Target, the HPr family phosphocarrier protein from Sediminispirochaeta: MVERTAAIKNRAGIHVRPSGVIIGALNELPVDVRAESDGYEVELNSVMALLSLGLVAGDRVKLKIEGSEAQKYADQIVELFERRYDFPPKENTPQKE
Starting binder, a nanobody (VHH), with residues in both chains numbered sequentially: QVQLVESGGGLVQAGGSLRLSCAASGFTFPTFDVHWYRQAPGKEREWVAAIMLIRGRTHYADSVKGRFTISRDNAKNTVYLQMNSLKPEDTAVYYCNVEGLDPGGRLLEYWGQGTQVTVSS

Co-folded model of the target and the binder:
Amino acid sequence: MVERTAAIKNRAGIHVRPSGVIIGALNELPVDVRAESDGYEVELNSVMALLSLGLVAGDRVKLKIEGSEAQKYADQIVELFERRYDFPPKENTPQKE
Amino acid sequence: QVQLVESGGGLVQAGGSLRLSCAASGFTFPTFDVHWYRQAPGKEREWVAAIMLIRGRTHYADSVKGRFTISRDNAKNTVYLQMNSLKPEDTAVYYCNVEGLDPGGRLLEYWGQGTQVTVSS
Repeated sequence: MVERTAAIKNRAGIHVRPSGVIIGALNELPVDVRAESDGYEVELNSVMALLSLGLVAGDRVKLKIEGSEAQKYADQIVELFERRYDFPPKENTPQKE
Repeated sequence: QVQLVESGGGLVQAGGSLRLSCAASGFTFPTFDVHWYRQAPGKEREWVAAIMLIRGRTHYADSVKGRFTISRDNAKNTVYLQMNSLKPEDTAVYYCNVEGLDPGGRLLEYWGQGTQVTVSS
């Protein structure tokens, strides 16, 4: 198990659209991730679970990454949470099926 | 069919207050994030404030923190932006934006038409 802390940098926070991007990316990785913020801990297995943390700019989230390759992906997972989703032009998010 | 209608804009002197409303019609959403954005003439649209769907957590752009308050009235299916200590630089069209998920996990996003706020010195 690998622990990391990410600082939320997106100005509007981790709202529905960024949550979809993050969960979509996590679903492609061979790891299980749990996140904790402000005393709440959830498994990141759905967009609703991630949204339940209510993460806003300036928050810190503790990531508990499990799996035989957890160390390999840890930095990539931190980057997903620290990404500024507002900087790109307002483009459509890739469609999810 | 979902519609969002902003109201409460107008002309106000610097230092004054206004309360903007964003009323949802044609639906009741059990969960959604609500944002306020604004756009001044000749400038890009900028984020102002949000009330998150979970636990109702609020946060604000630095430029309005301490002066603006976002809140929600579930009985009226309405979100408010209370704007105090208004400055001429707050002059803009204010837009309400909501985000939610359908049962299949698809992003649902709706925008209001905007309401004009003009702050004179």

The structures and binding effects described here are all computed estimates, and only experiments could confirm them.

## Mutant 1: E99D

The substitution E99D, in the binder's CDR3, exchanges one acid for a slightly shorter one. If E99D is made, binding to the target is likely to be poorer. In the starting design, which serves as the first baseline, E99 hydrogen-bonds to the target's H15, packs against H15 and V16, and also hydrogen-bonds to the backbone of V16. The mutant's modelled placement is too uncertain to show which of these contacts D99 keeps. The negative charge is retained, so charge alone does not account for the predicted loss, and the cause stays open. The baseline is unchanged.

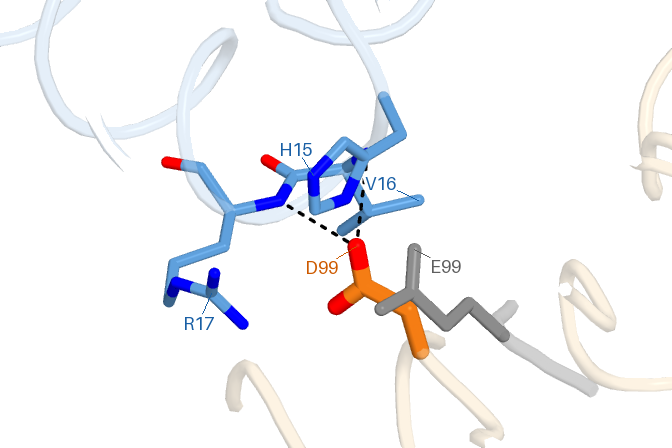
Binder substitution E99D, with the old side chain in gray, the new one in orange and the target's H15, V16 and R17 in blue. These views use one predicted model apiece and draw its polar contacts as dashes; the text goes by what most predictions agree on, which may be fewer bonds.

## Mutant 2: L53D/E99F

This double mutant puts an acid in CDR2 with L53D and replaces the CDR3 acid with an aromatic ring through E99F. For L53D/E99F, binding to the target is predicted to be lower. Binder residue L53 has no lasting contact with the target in the baseline, whereas E99 bonds to H15 and to the backbone of V16. Phenylalanine has no side-chain group able to replace those hydrogen bonds, which may contribute to the loss. The model does not place the mutant reliably, however, and the two substitutions are not separated, so neither can be given the blame. The starting design remains the baseline.

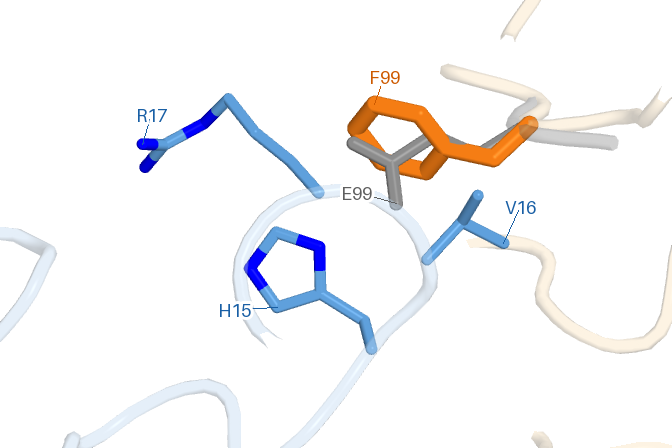
Binder substitution E99F, laid onto the earlier design's pose, beside the target's H15, V16 and R17.

## Mutant 3: T31D/I54V

Here T31D adds a negative charge in CDR1, while I54V trims a hydrophobic side chain in CDR2. For T31D/I54V, the model expects binding to hold at about the baseline level. T31 has no steady contact with the target, and neither does D31. At position 54, valine packs against the target's L51 and S52 just as isoleucine does. The two side chains are both nonpolar and similar in size, which plausibly explains why so little changes. With no predicted gain, the substitutions are not carried forward.

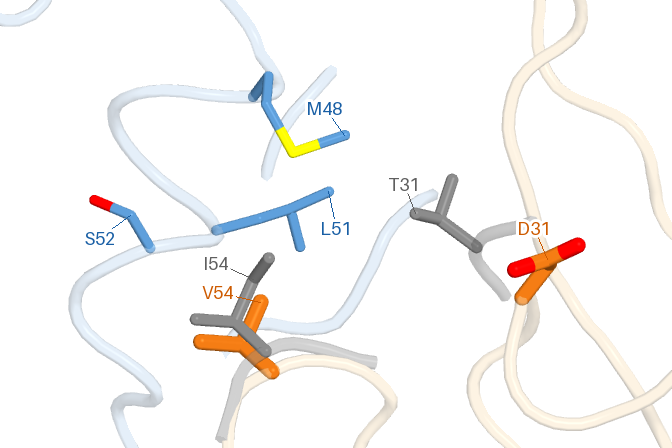
Binder substitutions I54V and T31D, with the target's M48, L51 and S52.

## Mutant 4: L53I/R55Y

Both substitutions lie in CDR2: L53I reshapes a hydrophobic side chain, and R55Y replaces a positively charged one with a neutral aromatic. Predicted binding of the target by this binder after L53I/R55Y deteriorates. In the baseline, R55 packs against the target's Y40 and L53 and hydrogen-bonds to the backbone of S52 and L53, while the binder's own L53 makes no steady contact. Losing the arginine's charge and hydrogen-bonding capacity is a reasonable suspect. Even so, the mutant's pose is uncertain and the pair is tested together, so this remains a suspicion. The baseline stays as it was.

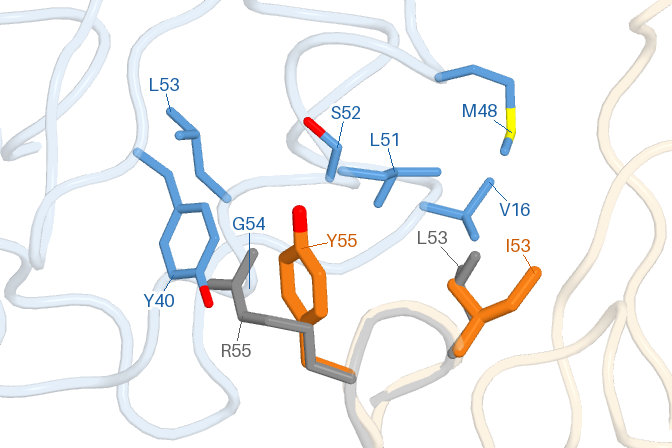
Binder substitutions R55Y and L53I, laid onto the earlier design's pose, near the target's V16, Y40, M48, L51, S52, L53 and G54.

## Mutant 5: I54F

Position 54 in CDR2 returns, this time with an aromatic side chain in place of isoleucine. The binder is altered by I54F, and its predicted grip on the target is thereby tightened. I54 packs against the target's L51 and S52; F54 keeps both contacts and adds M48. These residues belong to a helical surface on the target with a marked hydrophobic character. The larger, nonpolar phenylalanine probably covers more of it than isoleucine can. I54F is carried forward, and the starting design with this one substitution becomes the new baseline.

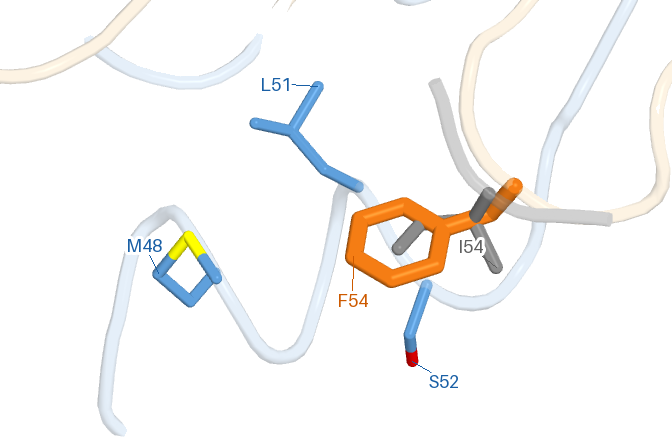
Binder substitution I54F against the target's M48, L51 and S52.

## Mutant 6: F54W

The same CDR2 position now receives tryptophan, a still larger aromatic. If F54W is made, binding to the target is likely to be poorer. The listed contacts do not explain this: F54 and W54 both pack against the target's M48, L51 and S52. One possibility is that the bulkier side chain fits the same surface less comfortably, but the contacts alone cannot show it. The lesson is that an identical list of neighbors need not mean an equally good fit. F54 stays in the baseline.

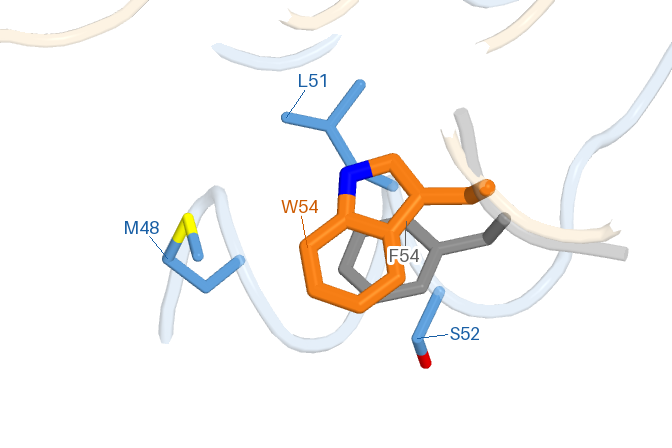
Binder substitution F54W against the target's M48, L51 and S52.

## Mutant 7: M52R

M52R replaces a nonpolar CDR2 side chain with a long, positively charged one. For M52R, binding to the target is predicted to be higher. M52 only packs against the target's H15. R52 keeps that contact, adds packing against G54, and hydrogen-bonds to the backbone of I14 and L55. Elsewhere, the binder's framework residue R45 now packs against the target's F87. The likely advantage is that arginine can satisfy polar backbone groups that methionine's side chain leaves without a partner. M52R joins I54F in the new baseline.

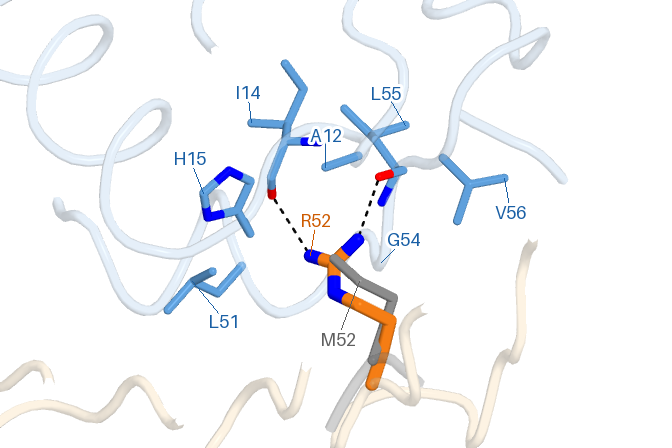
Binder substitution M52R, with the target's A12, I14, H15, L51, G54, L55 and V56.

## Mutant 8: R52M/F54V

This double mutant changes two CDR2 positions: R52M restores the original methionine, and F54V puts a small hydrophobic side chain where phenylalanine sits. For R52M/F54V, the model expects binding to fall sharply. M52 keeps its packing against the target's H15 but loses the hydrogen bonds to the backbone of I14 and L55. V54 touches S52 and G54 and no longer reaches M48 or L51. The binder's R45 also loses its contact with F87, and R55 its salt bridge with D38, while H59 gains a hydrogen bond to the backbone of R11. Lost polar contacts and lost hydrophobic cover both fit the result, but their shares cannot be separated. The baseline keeps R52 and F54.

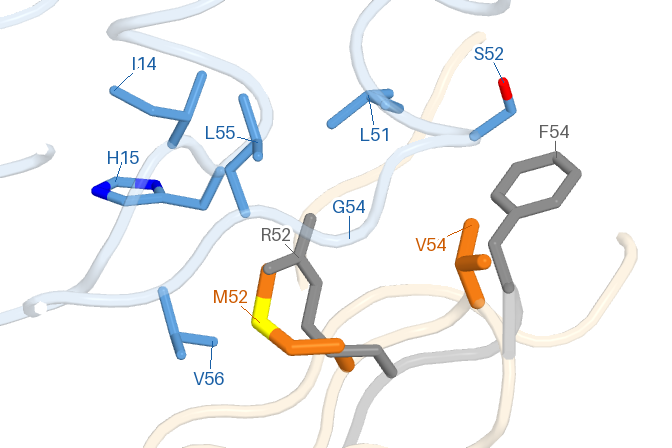
Binder substitutions R52M and F54V, with the target's I14, H15, L51, S52, G54, L55 and V56.

## Mutant 9: E99D/L107M

Two CDR3 positions change together: E99D shortens the acid, and L107M swaps one hydrophobic side chain for a more flexible one. Predicted binding of the target by this binder after E99D/L107M improves. D99 keeps the hydrogen bond to the target's H15 and the packing against H15 and V16, though it gives up the hydrogen bond to the backbone of V16. L107 packs against V16 and R17, whereas M107 packs against V16 and G20. E99D alone is predicted to weaken the starting design, but the baseline has since changed at two other positions, so the comparison does not prove that L107M supplies the gain. The pair is carried forward as a unit, giving a new baseline with F54, R52, D99 and M107.

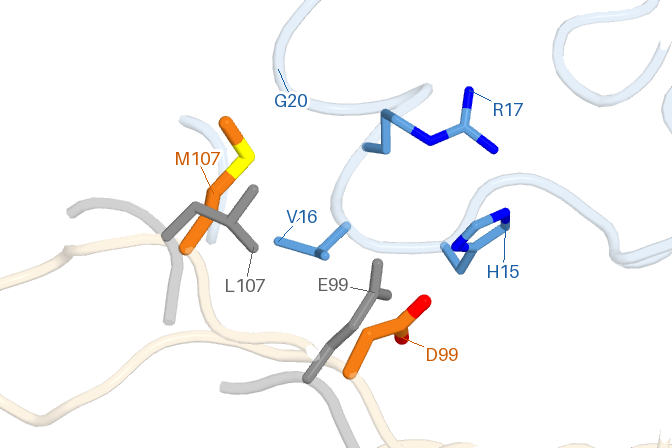
Binder substitutions E99D and L107M, with the target's H15, V16, R17 and G20.

## Mutant 10: D99Y

D99Y replaces the CDR3 acid with a large, neutral aromatic that can still hydrogen-bond. The binder is altered by D99Y, and its predicted grip on the target is thereby greatly loosened. D99 hydrogen-bonds to the target's H15 and packs against H15 and V16. Y99 keeps the packing, extends it to R17 and hydrogen-bonds to R17, but loses the hydrogen bond to H15. The binder's L101 also loses its contact with L51. The new contacts evidently do not compensate in the model, perhaps because an acid suits the spot beside H15 better than a bulky neutral group. D99 remains in the baseline.

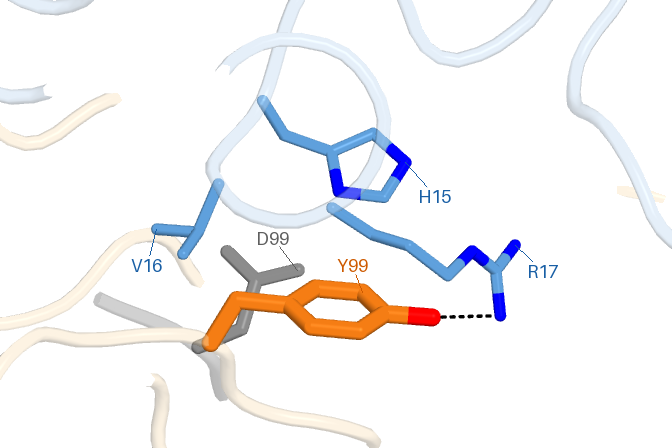
Binder substitution D99Y, with the target's H15, V16 and R17.

## Mutant 11: R55Y

R55Y, seen earlier alongside L53I, is now tested alone in CDR2. If R55Y is made, binding to the target is likely to be much poorer. In the current baseline, R55 packs against the target's D38 and Y40, forms a salt bridge with D38 and hydrogen-bonds to the backbone of L53. Y55 retains only a hydrogen bond to the backbone of S52, and the binder's L101 loses its contact with L51. Tyrosine carries no positive charge to pair with D38, which is the most direct explanation for the predicted loss. The baseline keeps R55.

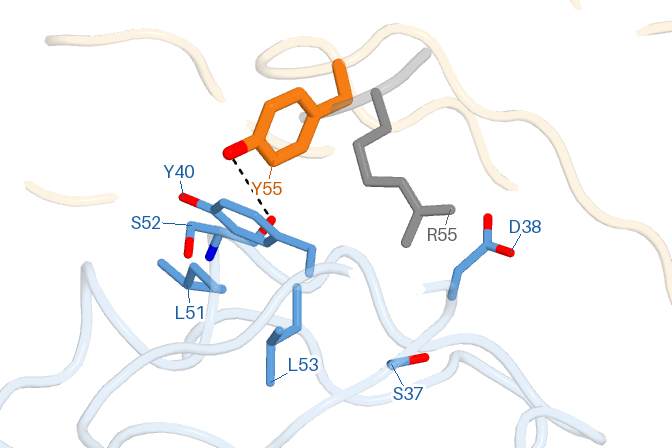
Binder substitution R55Y, with the target's S37, D38, Y40, L51, S52 and L53.

## Mutant 12: D33N/F54V

D33N neutralizes an acid in CDR1, and F54V again shortens the aromatic side chain in CDR2. For D33N/F54V, binding to the target is predicted to be far lower. D33 makes only slight contact with the target's H15 and L51, and N33 is similarly marginal, adding a light touch on V16. The larger change is at position 54, where V54 keeps S52 but loses M48 and L51. The salt bridge between the binder's R55 and D38 disappears as well. Reduced hydrophobic cover is a plausible contributor, though the paired test does not isolate it. Neither substitution enters the baseline.

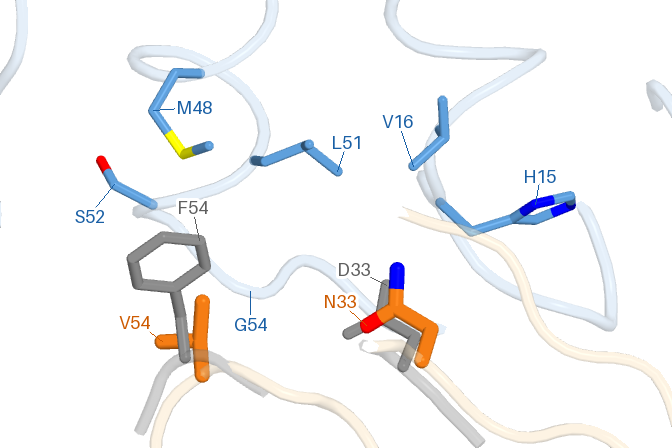
Binder substitutions F54V and D33N, with the target's H15, V16, M48, L51, S52 and G54.

## Mutant 13: H59Y

H59Y exchanges histidine for a larger aromatic toward the end of CDR2. For H59Y, the model expects binding to fall by a large margin. H59 packs against the target's V56 and A57 and hydrogen-bonds to the backbone of A57. Y59 instead packs against A12, G13 and V56 and hydrogen-bonds to the backbone of A12. The binder's H35 gains packing against A12, while L101 loses M48. Contacts are exchanged rather than simply removed, so they do not explain why the predicted penalty is so large. Tyrosine's greater size may disturb the fit, but that is only a possibility. H59 stays.

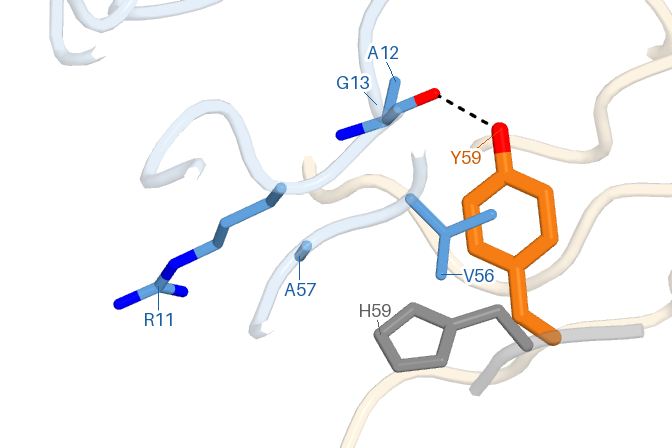
Binder substitution H59Y, with the target's R11, A12, G13, V56 and A57.

## Mutant 14: R57L

R57L removes a positive charge from CDR2 and leaves a nonpolar side chain. Predicted binding of the target by this binder after R57L deteriorates severely. R57 forms a salt bridge with the target's D59, hydrogen-bonds to the backbone of G54 and packs against V56. L57 has little more than a glancing contact with G54. Leucine can neither pair with an acid nor hydrogen-bond through its side chain, which fits the predicted loss well. The baseline retains R57.

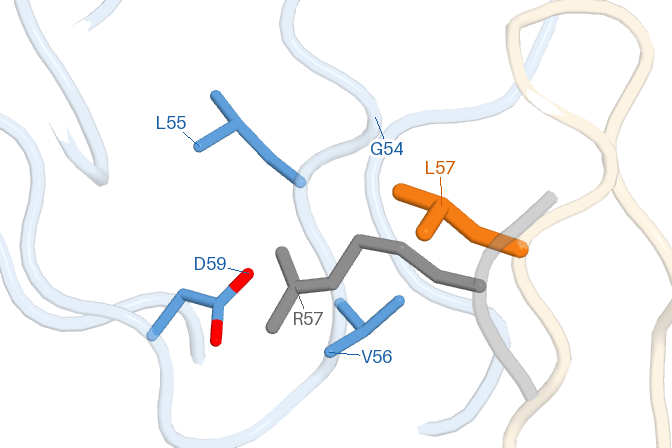
Binder substitution R57L, with the target's G54, L55, V56 and D59.

## Mutant 15: R55F

R55F places a wholly nonpolar aromatic at the CDR2 position where tyrosine has already been tried. The binder is altered by R55F, and its predicted grip on the target is thereby greatly loosened. The baseline's R55 contacts with D38, Y40 and the backbone of L53 all vanish, leaving F55 with a faint touch on S52. The binder's D33 and R52 gain packing against H15, but L101 loses L51. As with tyrosine, the missing positive charge beside D38 is the likeliest reason. R55 is kept.

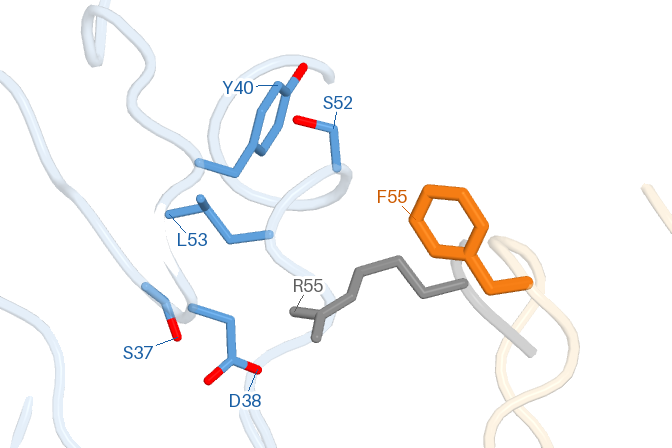
Binder substitution R55F, with the target's S37, D38, Y40, S52 and L53.

## Mutant 16: R52K

R52K is a conservative-looking change in CDR2, since lysine preserves the positive charge. If R52K is made, binding to the target is likely to be much poorer. R52 hydrogen-bonds to the backbone of the target's I14 and L55 and packs against G54. K52 keeps the bond to I14 and the packing against G54, and adds packing against V56, but loses the bond to L55. Lysine's single amine offers fewer hydrogen-bonding options than arginine's larger polar group, which may explain part of the drop. The baseline is unchanged.

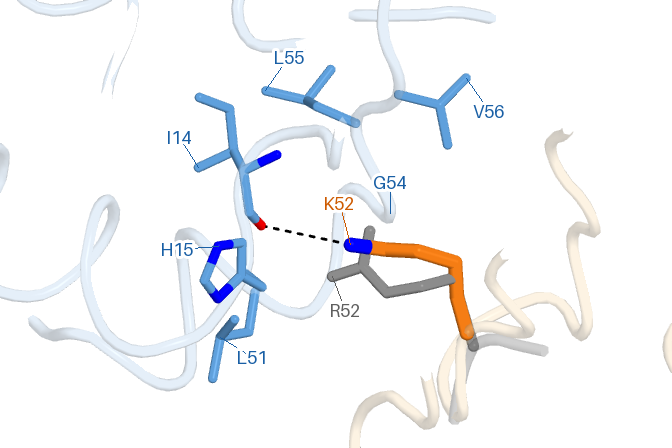
Binder substitution R52K, with the target's I14, H15, L51, G54, L55 and V56.

## The final design

The best design overall is the baseline set by E99D/L107M, which combines I54F, M52R, E99D and L107M. Its predicted binding is far better than that of the starting design, and its interface is modelled with confidence.

Final binder: QVQLVESGGGLVQAGGSLRLSCAASGFTFPTFDVHWYRQAPGKEREWVAAIRLFRGRTHYADSVKGRFTISRDNAKNTVYLQMNSLKPEDTAVYYCNVDGLDPGGRMLEYWGQGTQVTVSS

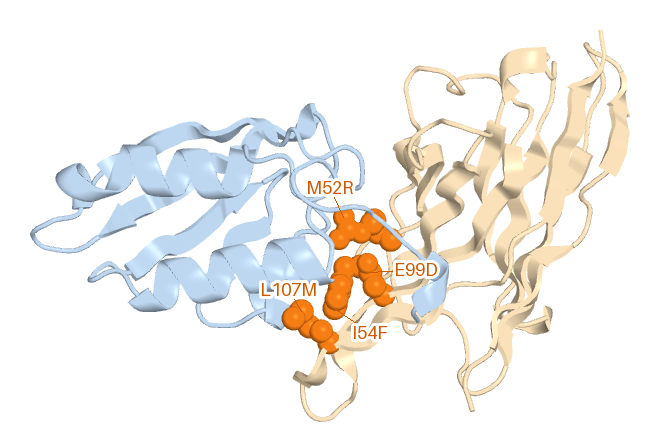
The whole final complex, with the target in pale blue, the binder in pale orange and the side chains that differ from the start shown as orange spheres.

## What this target wants from a binder

The predictions favor a CDR2 that combines hydrophobic cover with well-placed positive charge. At position 54, phenylalanine suits the target's M48, L51 and S52. Tryptophan is predicted to be poorer despite touching the same residues, and valine accompanies large losses in two double mutants, although neither isolates its effect.

Three arginines do distinct jobs. R55 pairs with D38, and both aromatic replacements tested alone are predicted to cost a great deal. R57 pairs with D59, and leucine cannot take its place. R52 reaches the backbone of I14 and L55; neither the original methionine nor lysine matches it in the predictions, so charge without enough hydrogen bonding appears insufficient. H59 is also best left alone, since tyrosine is predicted to be much poorer for reasons the contacts leave unclear.

In CDR3, position 99 favors an acid beside H15, and large aromatics are best avoided there. The choice between glutamate and aspartate depends on context: aspartate looks poorer alone in the starting design, but is part of the improved pair with M107. Methionine at 107 packs against V16 and G20, yet its separate value is untested. L101 covers V16, V47, M48 and L51, which makes a hydrophobic side chain there a sensible one to preserve, though no substitution tests it. Positions 31, 33 and 53 make little steady contact in the final design and were changed only alongside other residues, so their preferences remain open.